The starting design is a 117-residue nanobody modelled against the mRNA interferase YoeB from Candidatus Daviesbacteria.

Target sequence: MKPMRPKQILYTSHFLRQIKKIPGEEKKLLGKFEKIFRQDCFDCRLKTHKLSGKLDGFWACSVSYKTRILFEVGKDNVVTLNDIGSHDIYK

Starting nanobody: EVQLVESGGGLVQPGGSLTLSCAASGFTFSIYNMAWYRQAPGKKRELVAFITNRDRSLYMDSVKGRFTISRDNAKNSVYLQMNSLRAEDTAVYYCAAGEMILDPDSWGQGTLVTVSS

Backbone model:
Amino acid sequence: MKPMRPKQILYTSHFLRQIKKIPGEEKKLLGKFEKIFRQDCFDCRLKTHKLSGKLDGFWACSVSYKTRILFEVGKDNVVTLNDIGSHDIYK
Amino acid sequence: EVQLVESGGGLVQPGGSLTLSCAASGFTFSIYNMAWYRQAPGKKRELVAFITNRDRSLYMDSVKGRFTISRDNAKNSVYLQMNSLRAEDTAVYYCAAGEMILDPDSWGQGTLVTVSS
């Protein structure tokens, strides 16, 4: 995938509610994830992939083995973080 | 040059209140997310409150209901209203600006809050 530095990162209210549920150990991994994501949200370490079907237009990436983030890339590389959690983010 | 300047710290009794202010310059304030962190002696710096560029806020559980973060884009400022202060709130409080919640780009020099009898 072509590298992309997000111009701006937006957080939905849903994302902010879900991040509070993430265990403390996973929040440490989230901090490391954030350093990578802000430089290139398609970095291979994030395992970013485009979704299809009901979630067409969304991307998913990995914070850890058990924690994933759902996001969108909008106009002018404005990135919106929509959801964070386990496999439930795909509903 | 990015600058974040905190003020409003001081000595207060348990149960008291303080308002911290952070004046920002050198960047487009309205598109950045802002936060307050704190660091108690011998402890790691921790997130206290976060406010997005869309006025959505997040609080750590230990301060929720007692602290309120706000921002004023016209004054390039972020505030922390701290009520019902406890001894465990004693720390140096830092203003931070960033694109992500847990990885701020810029930090202020800090303002000391001491909660003591």

The nanobody's CDR2 lies along the target strand bearing L10 and Y11 and the helix that follows. Its CDR3 reaches from that strand to the target helix bearing E34, K35 and R38. Numbering is sequential along each chain, with no antibody scheme, and residues are the nanobody's unless marked as the target's.

All structures and effects on binding come from a computer model, and none is measured. Each mutant is compared with the template, the best design up to that point.

## Position 100, phenylalanine

M100 in CDR3 nestles against target I9, E34, F37 and R38. What does M to F at position 100 do?

The mutant is predicted to bind far more weakly, and it cannot be placed reliably on the target. A rigid ring may not fit where flexible methionine does.

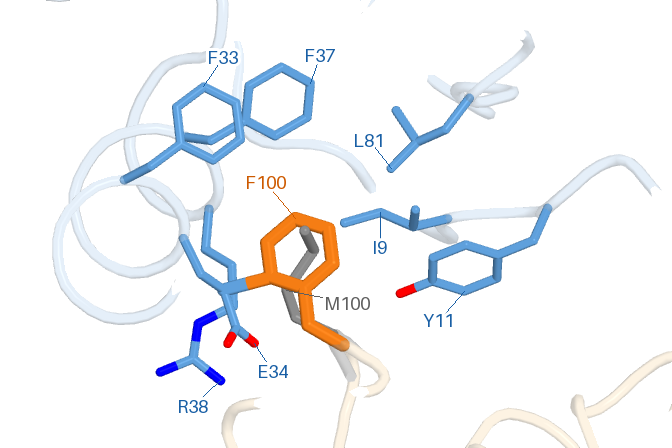
M to F at position 100, with the old side chain gray, the new one orange and target residues, including I9, E34, F37 and R38, blue. In every panel, a dashed line is a polar contact in that particular model; the discussion ignores those that don't recur across predictions.

## Position 105, serine

D105 in CDR3 forms a salt bridge with target R38. How does D to S at position 105 fare?

It is predicted to be tolerated, and the template stays. Serine only grazes target R38, but E99 and D103 also pair with that arginine, which may make this bridge dispensable.

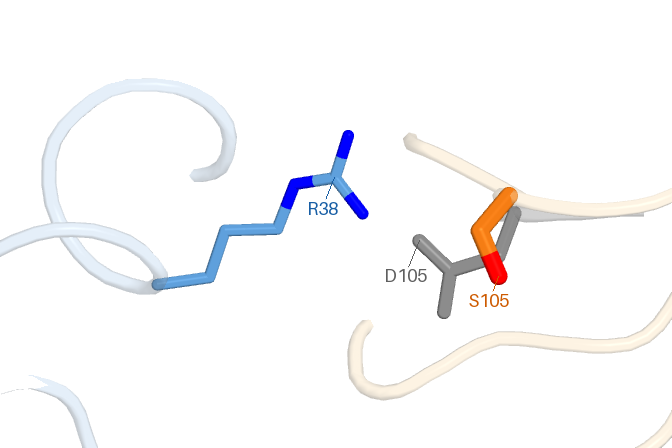
D to S at position 105, beside target R38.

## Positions 33 and 53

N33 in CDR1 lightly touches target I9 and Y11, while N53 in CDR2 brushes target Q8 and L10. What follows from N to S at position 33 with N to L at position 53?

The pair is predicted to be severely damaging, leaving no dependable binding pose. Such faint original contacts do not explain the loss, and neither substitution can be singled out.

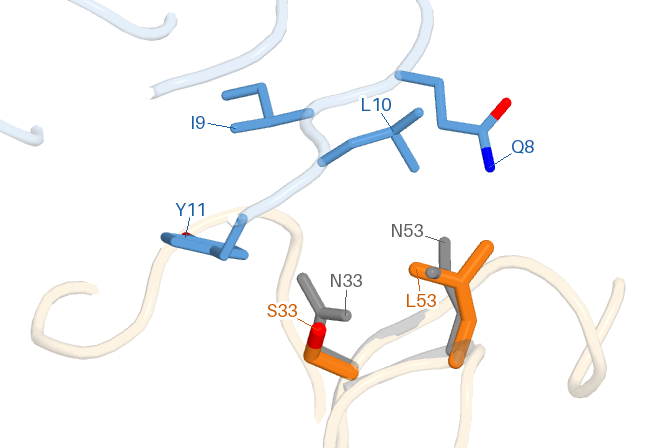
N to S at position 33 and N to L at position 53, near target Q8, I9, L10 and Y11.

## Positions 33 and 102

N33 sits near target I9 and Y11. L102 in CDR3 rests on target K27 and L30, and its backbone hydrogen-bonds to target E34. What about N to Y at position 33 with L to H at position 102?

Predicted binding is much weaker, and the placement is uncertain. Tyrosine could crowd the strand, or histidine could disturb the helix contacts, but this mutant cannot separate the two.

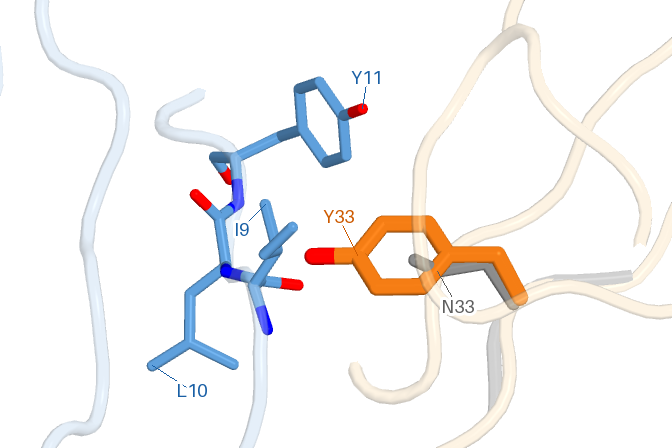
N to Y at position 33, laid onto the template's pose near target I9, L10 and Y11.

## Position 100, arginine

M100 touches both nonpolar target residues, I9 and F37, and charged ones, E34 and R38. What happens with M to R at position 100?

The substitution is predicted to be highly damaging, and no trustworthy pose emerges. Partly burying a charge beside target R38 probably costs more than nearby target E34 can repay.

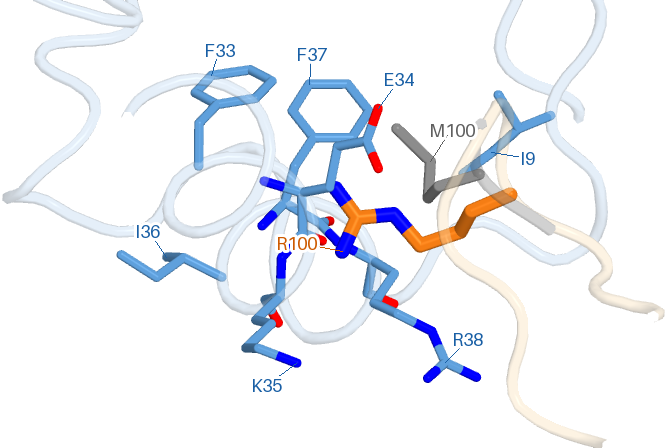
M to R at position 100, overlaid on the template's pose among target I9, E34, F37 and R38.

## Position 33, methionine

N33 only just reaches target I9 and Y11. Does N to M at position 33 make a difference?

Predicted binding is about the same, so N33 stays. Methionine packs against target Y11 and N53 gains a hydrogen bond to the backbone of target I9, while L102 leaves target K27. These changes may offset one another.

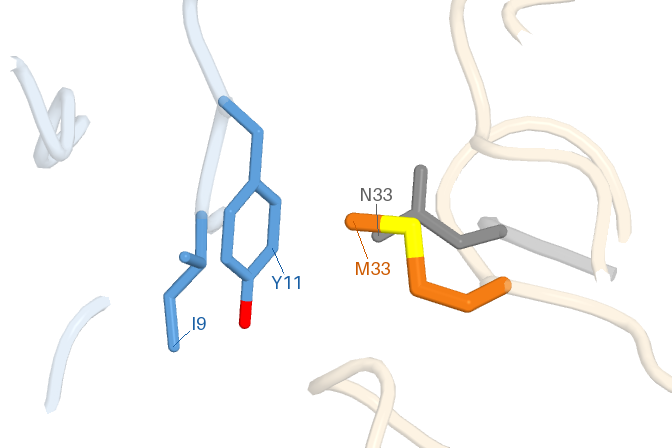
N to M at position 33, beside target I9 and Y11.

## Position 101, leucine

I101 in CDR3 lies against target Y11 and makes a backbone hydrogen bond to it. What comes of I to L at position 101?

The swap is predicted to be tolerated, but is not carried forward. Leucine keeps those contacts, reaches target L16 and I19, and adds a backbone hydrogen bond to target E34. Extra contacts need not mean tighter predicted binding.

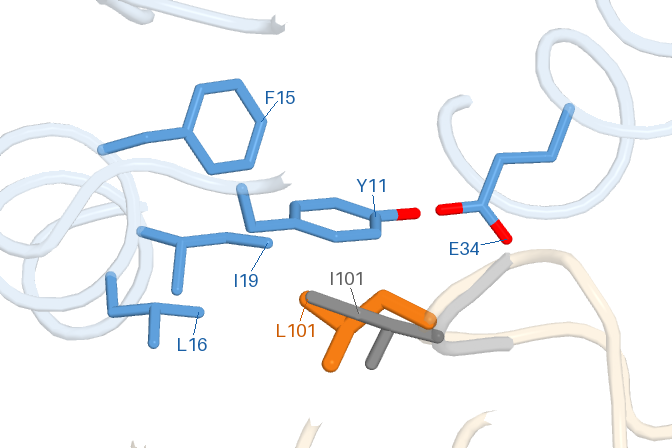
I to L at position 101, among target Y11, L16, I19 and E34.

## Position 54, lysine

R54 in CDR2 leans on target L10. How does R to K at position 54 compare?

The mutant is predicted to bind about as tightly as the template, which is kept. Lysine also leans on target L10, suggesting that either long aliphatic stem can supply this contact.

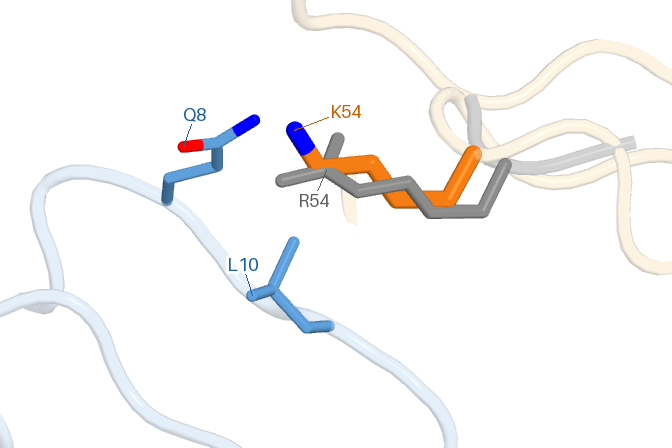
R to K at position 54, near target Q8 and L10.

## Position 100, asparagine

M100 spans the space between target I9 on the strand and target E34, F37 and R38 on the helix. What is the effect of M to N at position 100?

Binding is predicted to be far weaker, with no settled pose. Short, polar asparagine probably cannot replace methionine's nonpolar packing.

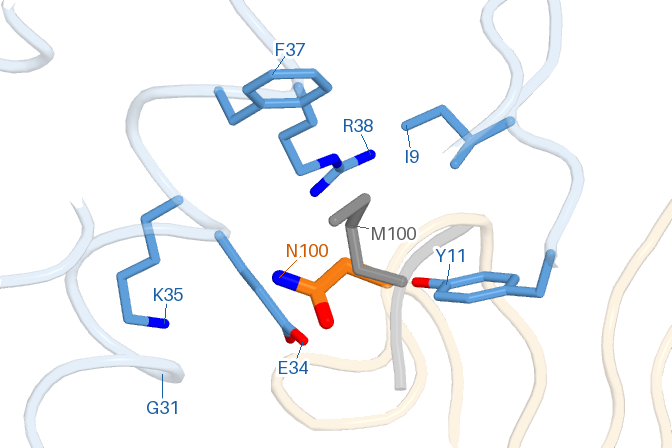
N to replace M at position 100, laid onto the template's pose near target I9, E34, F37 and R38.

## Position 53, tryptophan

N53 makes only glancing contact with target Q8 and L10. What does N to W at position 53 bring?

This mutant is predicted to bind more weakly, and its position on the target is unclear. There may be too little room beside the strand for an indole ring.

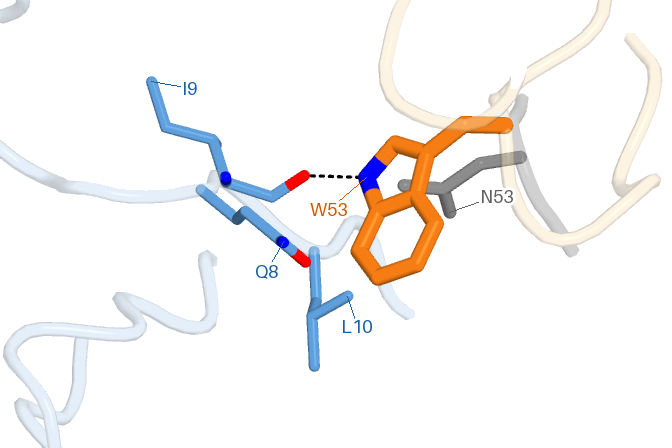
N to W at position 53, beside target Q8, I9 and L10.

## Positions 56 and 100, isoleucine and lysine

R56 in CDR2 hydrogen-bonds to target S13 and touches target L16, while M100 meets target I9, E34, F37 and R38. How does R to I at position 56 fare with M to K at position 100?

Together they are predicted to be very damaging, and the complex cannot be modelled with confidence. Earlier results at position 100 make lysine the likelier cause, although its effect is not isolated.

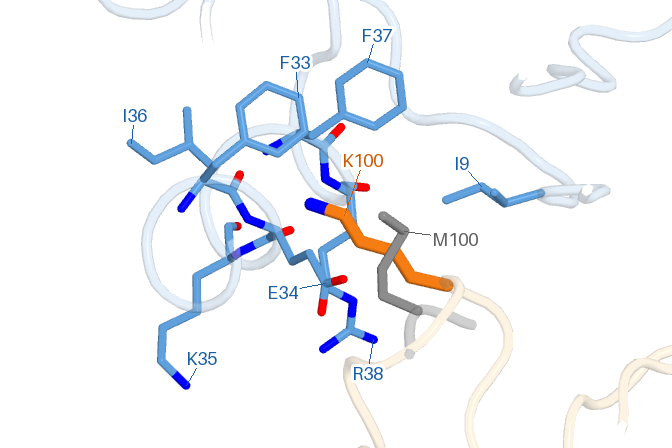
M to K at position 100, overlaid on the template's pose among target I9, E34, F37 and R38.

## Positions 57 and 102

S57 in CDR2 has no consistent target contact. L102 touches target K27 and L30, with a backbone hydrogen bond to target E34. What results from S to T at position 57 with L to F at position 102?

The mutant is predicted to bind more tightly and becomes the template, carrying both substitutions. F102 keeps the backbone bond and packs against target I19, L30 and E34, while T57 grazes target L16. Elsewhere F50 and E99 gain contacts with target Y11 and L58 with target I19, though M100 loses target F37. The ring may fill the space between the helices better, but the credit belongs to the pair.

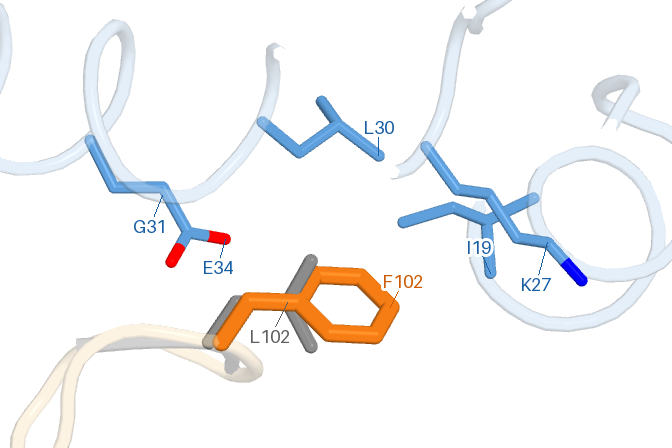
L to F at position 102, among target I19, K27, L30 and E34.

## Position 53, glycine

N53 still skims target Q8 and L10. What happens when N to G at position 53 removes its side chain?

The change is predicted to be tolerated, and the template keeps N53. Glycine makes no lasting target contact, so the asparagine probably contributes little.

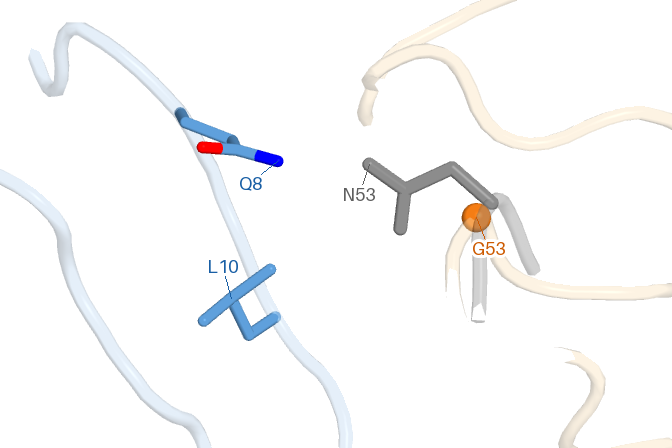
N to G at position 53, near target Q8 and L10.

## Position 102, histidine

F102 sits against target I19, L30 and E34, its backbone bonded to the last. What does F to H at position 102 do?

It is predicted to be advantageous, and H102 enters the template. Histidine retains those contacts and adds a side-chain hydrogen bond to target E34. D61 gains a salt bridge with target K20 and M100 regains target F37, while L58 loses target I19 and E99 its bond to target Y11.

A ring that both packs and hydrogen-bonds seems to suit this partly polar site. This also points to Y33 as the problem in the earlier mutant containing H102, although the templates differ.

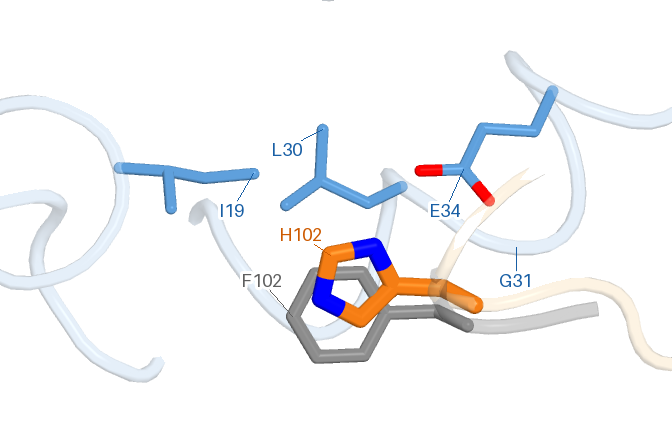
F to H at position 102, among target I19, L30, G31 and E34.

## Positions 56 and 100, glutamate and leucine

R56 now lies on target T12 and S13, hydrogen-bonding to that serine and to the backbone of target Y11. M100 contacts target I9, E34, F37 and R38. What about R to E at position 56 with M to L at position 100?

The mutant is predicted to bind much more weakly. E56 still bonds to target S13 and touches target L16, but L100 misses target F37. The salt bridges from D61 to target K20 and from E99 to target R5 also disappear. Either substitution could be responsible.

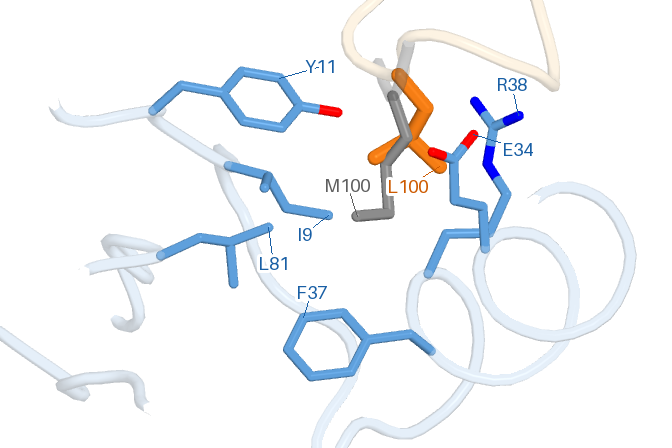
M to L at position 100, among target I9, E34, F37 and R38.

## Position 100, leucine

With R56 left in place, M100 starts from the same contacts with target I9, E34, F37 and R38. How does M to L at position 100 fare alone?

It is predicted to be severely damaging, with no reliable pose, so leucine could account for the previous loss by itself. Being nonpolar is apparently not enough, and the site seems to need methionine's slender, unbranched shape too.

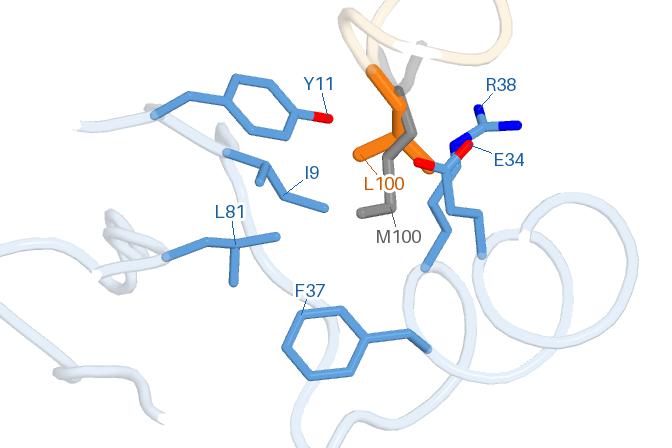
M to L at position 100, near target I9, Y11, F37 and L81.

## Position 99, glycine

E99 in CDR3 forms salt bridges with target R5 and R38. What follows from E to G at position 99?

Weaker binding is predicted. Glycine loses both bridges and scarcely reaches target R38. D103 gains a backbone hydrogen bond to that arginine, but I101 loses one to target E34 and H102 slips off target I19. Lost charge pairing and a looser loop may both contribute.

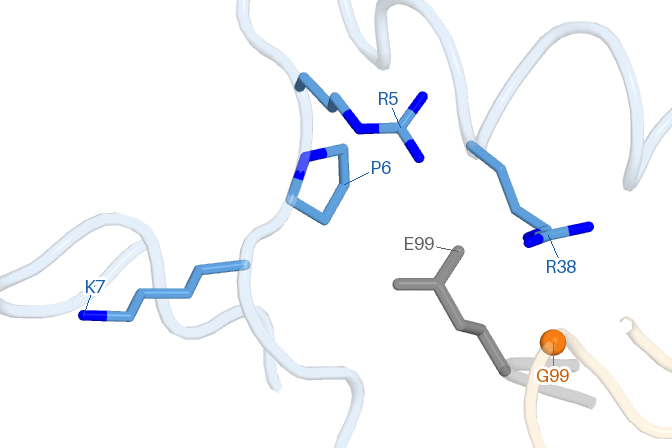
E to G at position 99, near target R5 and R38.

## Position 52, phenylalanine

T52 in CDR2 rests against target Y11. What is the effect of T to F at position 52?

The mutant is predicted to bind far more weakly, and no convincing pose is found. The space beside target Y11 probably fits compact threonine but not a phenyl ring.

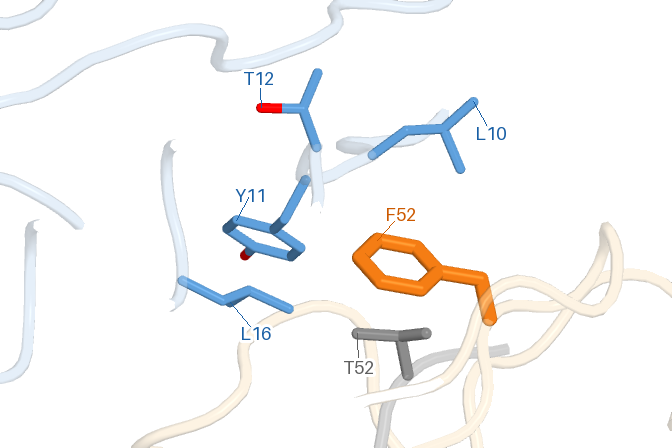
T to F at position 52, beside target L10, Y11, T12 and L16.

## Position 56, leucine

R56 packs along target T12 and S13, with hydrogen bonds to target S13 and the backbone of target Y11. How does R to L at position 56 compare?

The substitution is predicted to be advantageous and is carried forward. Leucine gives up the hydrogen bonds and settles against target T12 and L16, while M100 loses its packing on target R38. Exposed hydrogen bonds compete with water, so covering nonpolar surface may be worth more here.

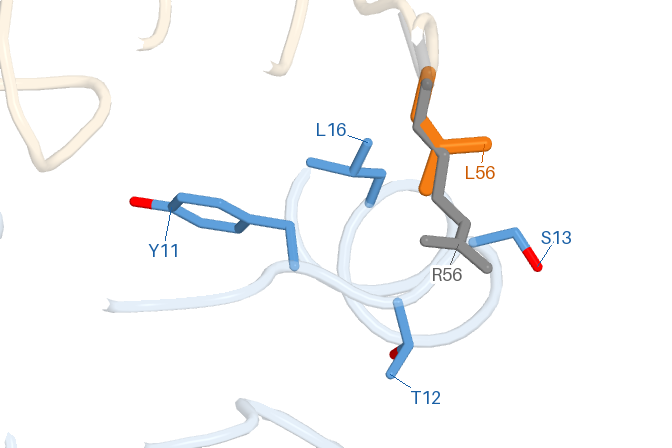
R to L at position 56, among target Y11, T12, S13 and L16.

## What the predictions favor

The best design overall carries R to L at position 56, S to T at position 57 and L to H at position 102. It is predicted to bind far more tightly than the start, and its interface is modelled with confidence.

Final nanobody: EVQLVESGGGLVQPGGSLTLSCAASGFTFSIYNMAWYRQAPGKKRELVAFITNRDLTLYMDSVKGRFTISRDNAKNSVYLQMNSLRAEDTAVYYCAAGEMIHDPDSWGQGTLVTVSS

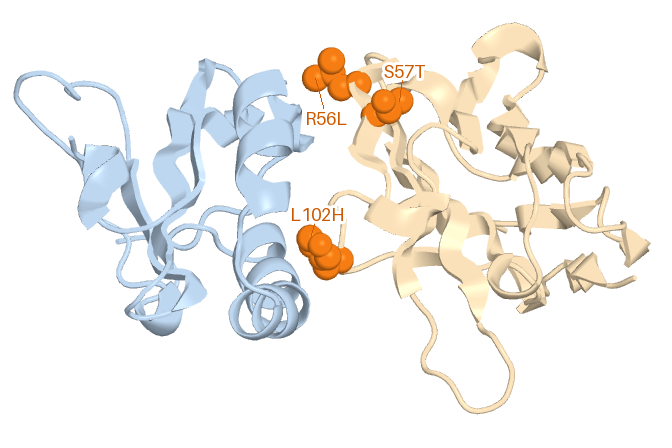
The final complex, with the target pale blue, the nanobody pale orange and the side chains that differ from the start as orange spheres.

The predictions favor an interface centered on CDR3. Position 100 calls for methionine between the target's strand and helix, and position 102 for histidine, which packs against target I19 and L30 while bonding to target E34. Isoleucine or leucine serves at position 101, against target Y11. Acidic E99 pairs with target R5 and R38, and D103, never varied, with target K35 and R38, whereas the charge at position 105 appears optional.

In CDR2, the predictions favor compact threonine at position 52 and nonpolar leucine at position 56, with arginine or lysine at position 54. T57 is retained, but its own contribution is unknown. They argue against large rings at positions 52 and 53, against glycine at position 99 and, most consistently, against aromatic, branched, polar or positively charged replacements for M100.